Antibody Fv variants against a Streptomyces ANTAR domain-containing protein

Target, an ANTAR domain-containing protein from Streptomyces (possibly one domain of it): MAEAARPVWSESRDGTALQELLKQRGCDGVDAVMVTMQVVGCGLAEAQEMFFAAPCRTAELSFHNAVMDGLERFQDDA

Starting Fv: VH: QVQLVQSGAEVKKPGSSVKVSCKASGGTFTNYYMHWVRQAPGQGLEWIGRIEFGDGGTNYNQKFKGRATITADKSTSTAYMELSSLRSEDTAVYYCARERTTLSYYLDYWGQGTLVTVSS VL: QIQLTQSPSSLSASVGDRVTITCSASSSVSAIYWYQQKPGKAPKAWILYGSRLASGVPSRFSGSGSGTDYTLTISSLQPEDFATYYCQQNSNGLFTFGGGTKVEIK

This is the structural model for those sequences.
Amino acid sequence: MAEAARPVWSESRDGTALQELLKQRGCDGVDAVMVTMQVVGCGLAEAQEMFFAAPCRTAELSFHNAVMDGLERFQDDA
Amino acid sequence: QVQLVQSGAEVKKPGSSVKVSCKASGGTFTNYYMHWVRQAPGQGLEWIGRIEFGDGGTNYNQKFKGRATITADKSTSTAYMELSSLRSEDTAVYYCARERTTLSYYLDYWGQGTLVTVSS
Amino acid sequence: QIQLTQSPSSLSASVGDRVTITCSASSSVSAIYWYQQKPGKAPKAWILYGSRLASGVPSRFSGSGSGTDYTLTISSLQPEDFATYYCQQNSNGLFTFGGGTKVEIK
């Protein structure tokens, strides 16, 4: 996956284009974040930011935020 | 429905120190970052630094290293920012602001601000 | 440390105008976050991840860009949009704000 994705990043430096390619190739979730780290040469936090900043990942961001919000409410109920 | 409530306005003399507090309520995560951001009259936002409640880890704007000290009391959900060797150019509104430790990267809740005035 | 340059620093516009403000980073960033601030109030998160509107933000606002160059656009300026807008980035736990763009009534 990284070999196919690397030219997209090196030519454009466009995080959205990179994430669109990864999604088109069925590379999702943790795998997409890990490939992003390898291709961009960045840390986990930066790769997650780039992953979730892509419009094609809107559903994933919304789901993750809903889970985090739910966890916050459960602790509040204690 | 997180709320950040800051301590009241302060008037300080040059060369002294100020310590501003920020108490978080309404949220339940004990681990998040608390940031401090200031704004001089008529000026833009200036990031001072942050602290992670979970491990006490800090990051500072290099401009404020040596003068700013950010601390937190996890048991009271209160963060503090102390600025030493005050000068007139330190006159500003000082904000605390929260960042979640996961999938945040931005400041989602802000305190009301604390005006610190440094004058002789 | 990454520097953010906003342009213009201020502008005067009429209700109904299309307004575009820019934020340029000194090196590539993963995303930009925009805040709206009205006089005497704390900033509010406004546009997240470069393009996603925060809760309650009207659809006349949009954000775009990638790498070093980002924009905030208001398609038809309304009276409540007169404010100062700041961009922000995060790199390795270090935050940087742009200098701000003040949008004023003409």

The site is helical and mixes acidic residues (Glu49, Asp69, Glu72, Asp76) with nonpolar ones (Ala45, Phe52, Leu61, Met68). Binder residues are marked HC for heavy chain or LC for light chain, unmarked residues belong to the target, and numbering is sequential along each chain. All structures and binding effects are model predictions, so experiments might show something different. Each candidate is made from, and compared with, the parent, meaning the best design so far.

1. What happens when HC F29N is combined with LC R52W? Result: The candidate ranks worse. In the parent, HC Phe29 rests against Leu71 and Gln75, while LC Arg52 hydrogen-bonds to the backbone of Phe52 and Ala54 and lies against Thr58 and Leu61. The model cannot place the candidate reliably. Lost packing or lost hydrogen bonds could be responsible, but the pair does not separate them.

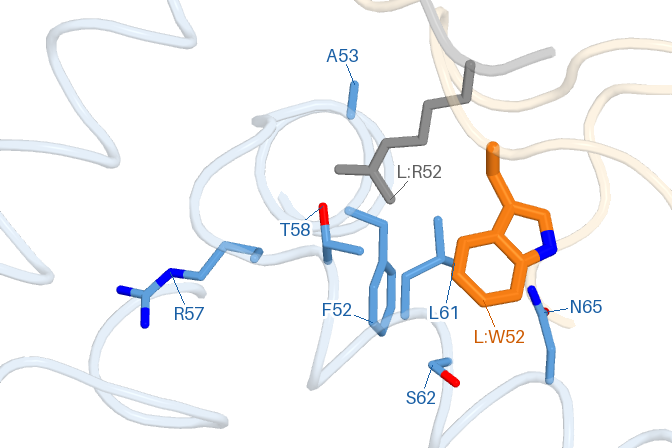
LC R52W is shown with the old side chain gray, the new one orange, and target residues, including Phe52, Thr58 and Leu61, blue. Each close-up shows one of several predicted models, with close polar atoms joined by dashes; the discussion ignores those that don't recur across predictions.

2. How does HC G27A with HC R100T fare? Result: The calculation disfavors it. HC Gly27 only grazes Glu72, whereas HC Arg100, in CDR-H3, lies against Met68 and forms salt bridges with Asp69 and Glu72. No dependable structure emerges, but short, neutral threonine cannot supply those bridges.

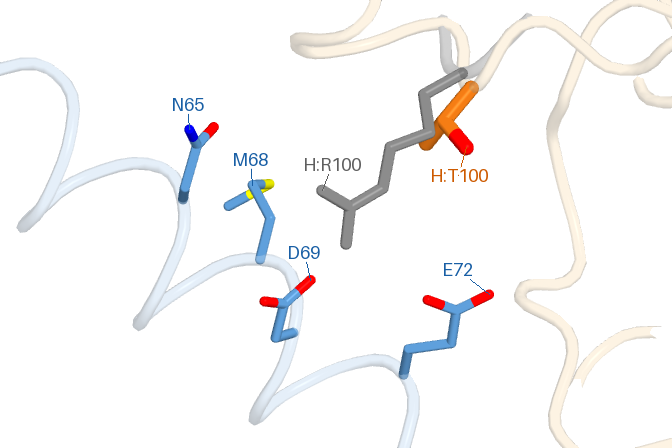
HC R100T is laid onto the parent's pose beside Met68, Asp69 and Glu72.

3. What does HC R100Q do? Result: The candidate is less likely to bind, by the model. Its position on the target is uncertain. Glutamine is fairly long and can donate hydrogen bonds, so the decline suggests that Asp69 and Glu72 call for arginine's charge or extra reach.

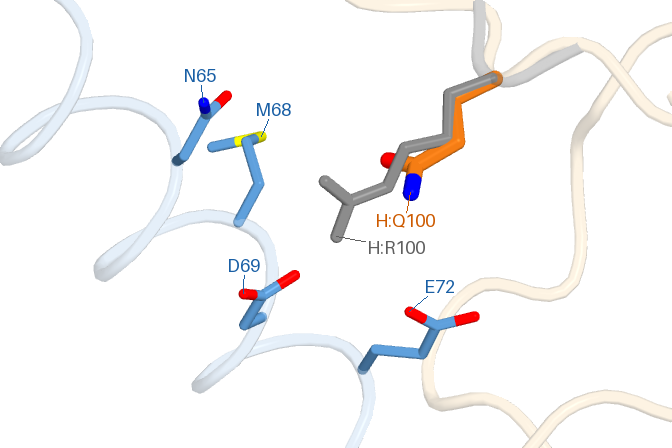
HC R100Q is overlaid on the parent's pose near Asn65, Asp69 and Glu72.

4. How do HC R100Y and HC Y105H perform together? Result: The pair is inferior by the score, with no reliable placement. Tyrosine removes the charge at HC 100. Histidine shortens the side chain at HC 105, where the parent's tyrosine covers Ala45 and Glu49 and hydrogen-bonds to the Ala45 backbone. Either substitution may contribute.

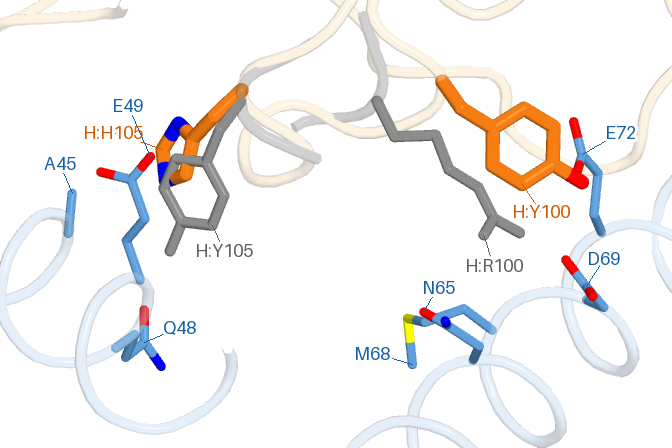
HC R100Y and HC Y105H are laid onto the parent's pose with Ala45, Glu49, Asp69 and Glu72.

5. What follows from LC S30K plus LC A31E? Result: The modelled interaction gets weaker. Both small CDR-L1 residues sit against Glu49 in the parent, and LC Ser30 also meets Met50. The new contacts are unresolved, but the added glutamate may repel Glu49, and either longer side chain could crowd the surface.

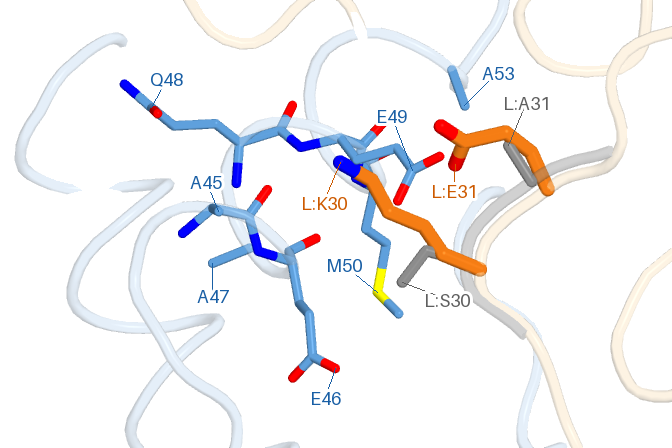
LC S30K and LC A31E are overlaid on the parent's pose near Glu46, Glu49 and Met50.

6. Where does HC Y105N rank? Result: It ranks worse than the parent. The model settles on no clear arrangement. Asparagine is probably too short to replace both the ring's packing on Ala45 and Glu49 and the hydrogen bond to the target backbone.

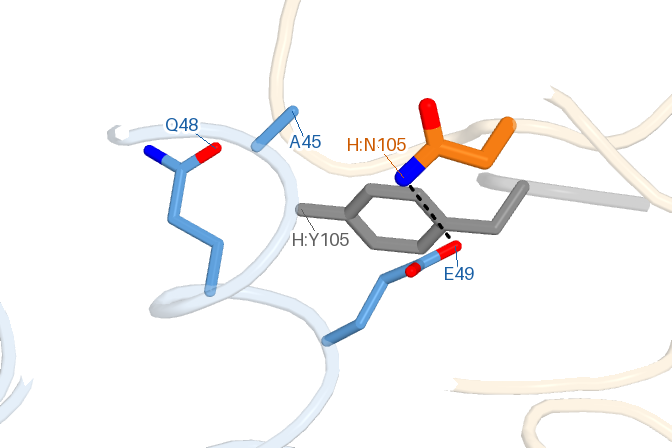
HC Y105N is shown beside Ala45, Gln48 and Glu49.

7. What is the effect of LC A31Y with LC R52Y? Result: This candidate is disfavored by the calculation, and its binding geometry is uncertain. A ring may not fit where LC Ala31 meets Glu49, and tyrosine is unlikely to reproduce the bonds from LC Arg52 to the Phe52 and Ala54 backbone. Neither explanation is tested separately.

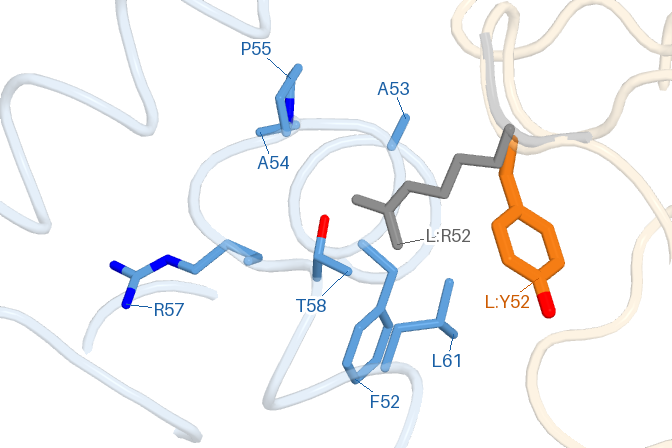
LC R52Y is laid onto the parent's pose near Phe52, Ala54, Thr58 and Leu61.

8. What does HC R100T do on its own? Result: By the model, binding becomes less likely. Again there is no trustworthy structure. Threonine is thus unfavorable even without the HC G27A of candidate 2, plausibly because the salt bridges to Asp69 and Glu72 are gone.

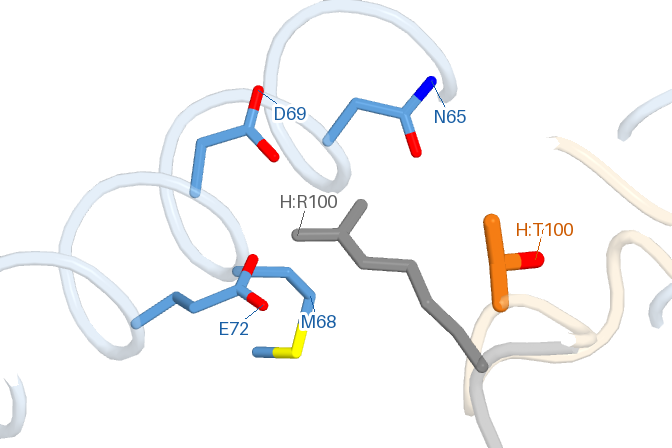
HC R100T is overlaid on the parent's pose with Asn65, Met68, Asp69 and Glu72.

9. How does HC F29I compare? Result: It ranks about level, and the starting design remains the parent. Isoleucine lies against Glu72, whereas phenylalanine meets Leu71 and Gln75. This CDR-H1 position appears to tolerate a hydrophobic side chain without a ring.

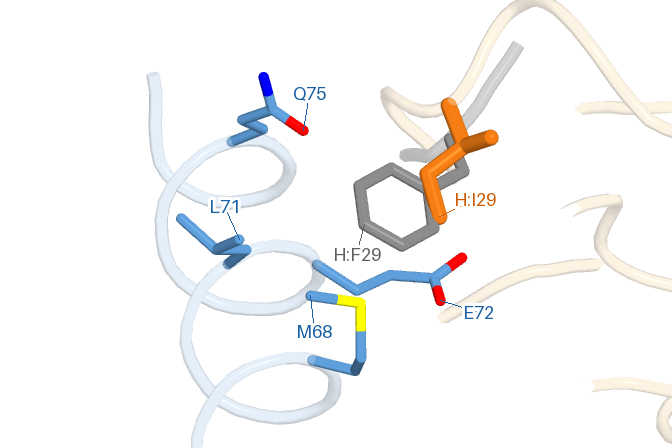
HC F29I is shown near Leu71, Glu72 and Gln75.

10. What happens with HC L103P? Result: The candidate is superior by the score and becomes the parent. Leucine rests against Gln48, Phe52 and His64, while proline only brushes Gln48, so the contacts do not explain the gain. Proline restricts the backbone and might hold CDR-H3 in a suitable shape.

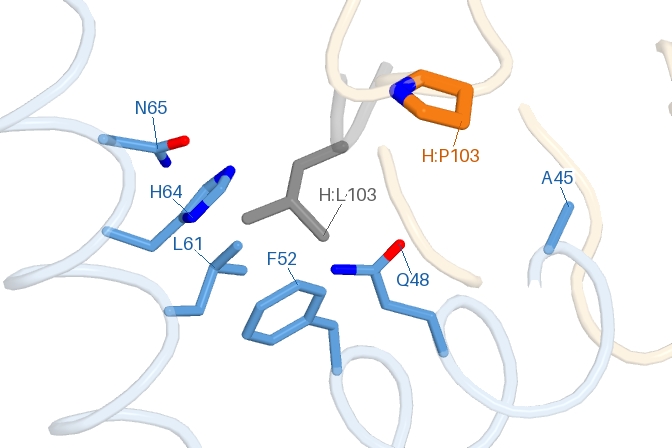
HC L103P is shown with Gln48, Phe52 and His64.

11. How does HC Y105N fare alongside HC Pro103? Result: The modelled interaction gets much weaker. In this parent, HC Tyr105 contacts Ala45, Gln48 and Glu49 and hydrogen-bonds to the backbone of Ala45 and Glu49. The candidate cannot be placed with confidence. As in candidate 6, tyrosine's size and reach seem to matter.

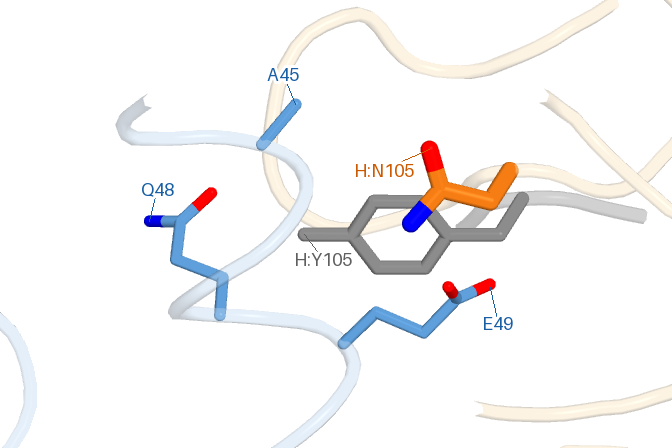
HC Y105N is drawn with Ala45, Gln48 and Glu49.

12. What comes of pairing HC G26H with LC R52H? Result: The calculation favors the pair, and both substitutions carry forward. HC His26 reaches Asp76, where glycine has no stable contact. LC His52 lies against Leu61 and Ser62, giving up arginine's hydrogen bonds to Thr58 and the Phe52 and Ala54 backbone. Elsewhere, HC Tyr105 loses its bonds to the target backbone, and LC Tyr33 its packing against Glu49. The new contacts may outweigh these losses, but neither histidine can be credited alone.

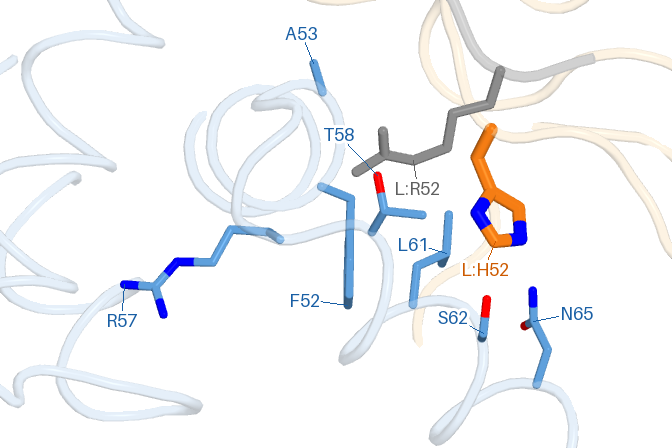
LC R52H is shown near Phe52, Thr58, Leu61 and Ser62.

13. Where does HC R100A rank? Result: It ranks far worse. The model finds no convincing complex, and a methyl group can neither form salt bridges with Asp69 and Glu72 nor, presumably, replace arginine's packing against Met68.

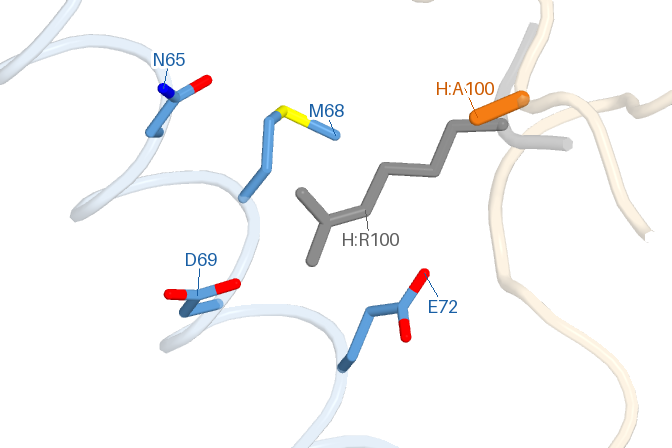
HC R100A is shown beside Met68, Asp69 and Glu72.

14. What does LC H52I do? Result: The candidate is much less likely to bind, by the model. Histidine's packing against Leu61 and Ser62 gives way to glancing contacts with Phe52, Thr58 and Leu61. HC Tyr105 regains its bond to the Ala45 backbone, but the HC Thr102 backbone loses one to His64. Branched, nonpolar isoleucine may fit this spot less well than a flat, polar ring.

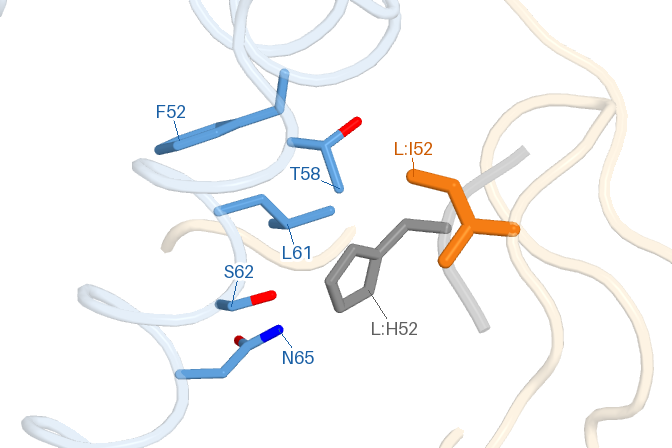
LC H52I is drawn with Phe52, Thr58, Leu61 and Ser62.

15. What is the effect of LC N90Y? Result: The modelled interaction gets stronger, making this the new parent. Asparagine in CDR-L3 scarcely reaches Glu49, whereas tyrosine settles against Ala45, and LC Ser30 gains contact with Glu46. The larger ring probably covers nonpolar surface that asparagine leaves open.

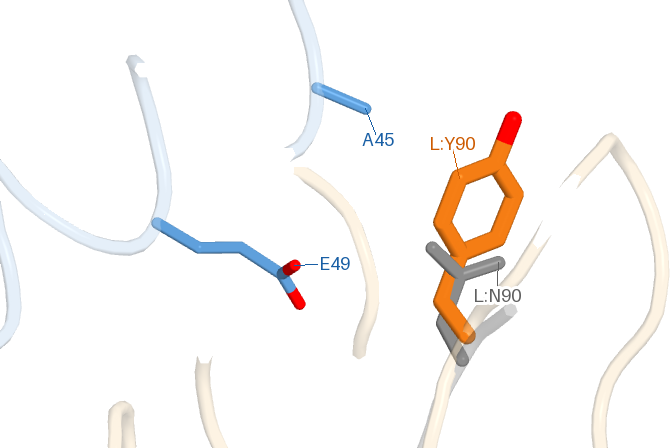
LC N90Y is shown beside Ala45 and Glu49.

16. How does LC S30A compare? Result: It is about equal by the score, so the parent stays. Alanine meets Glu46 and Glu49 just as serine does, suggesting that the hydroxyl adds little. A new hydrogen bond from HC Thr28 to Gln75 brings no evident net advantage.

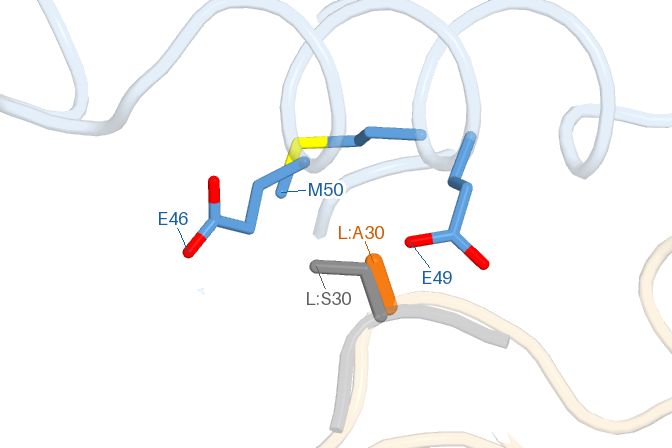
LC S30A is shown near Glu46, Glu49 and Met50.

17. What happens with HC R100E? Result: The calculation strongly disfavors it. The parent's arginine hydrogen-bonds to Asn65, lies against Met68 and pairs with Asp69 and Glu72. Although the candidate's geometry is unresolved, glutamate would be expected to turn that charge attraction into repulsion.

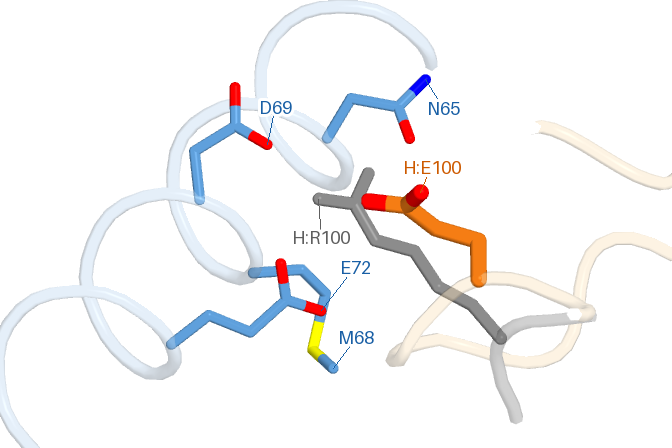
HC R100E is laid onto the parent's pose with Asn65, Met68, Asp69 and Glu72.

The best design overall is candidate 15: VH: QVQLVQSGAEVKKPGSSVKVSCKASHGTFTNYYMHWVRQAPGQGLEWIGRIEFGDGGTNYNQKFKGRATITADKSTSTAYMELSSLRSEDTAVYYCARERTTPSYYLDYWGQGTLVTVSS VL: QIQLTQSPSSLSASVGDRVTITCSASSSVSAIYWYQQKPGKAPKAWILYGSHLASGVPSRFSGSGSGTDYTLTISSLQPEDFATYYCQQYSNGLFTFGGGTKVEIK

It carries HC G26H, HC L103P, LC R52H and LC N90Y and ranks far better than the start. Its interface is predicted with moderate confidence.

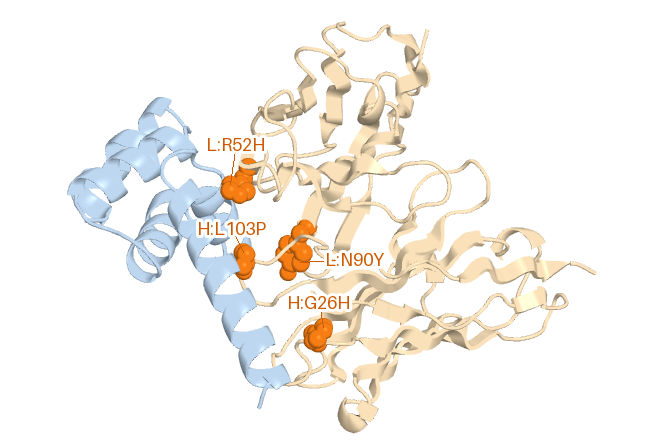
The final complex is shown with the target pale blue, the binder pale orange, and side chains that differ from the start as orange spheres.

Against this target, the predictions favor positive charge facing Asp69 and Glu72. HC Arg100 pairs with both, and every replacement tried ranks worse. HC Arg98, never varied, also pairs with Glu72. Around Ala45 and Glu49 they favor tyrosines at HC 105 and LC 90. The untested LC Tyr33, LC Tyr49 and HC Tyr106 extend the modelled interface from Glu49 to Asn65.

They also favor proline at HC 103, which in the final complex lies against Leu61, His64 and Asn65, and the pair of histidines at HC 26 and LC 52, next to Asp76 and Leu61 respectively. HC 29 accepts phenylalanine or isoleucine, and LC 30 serine or alanine.

The predictions argue against neutral or acidic residues at HC 100, asparagine at HC 105 and isoleucine at LC 52. Bulky or charged residues at LC 30 and LC 31, and large aromatic rings at LC 52, also look unfavorable, though that evidence comes only from paired substitutions.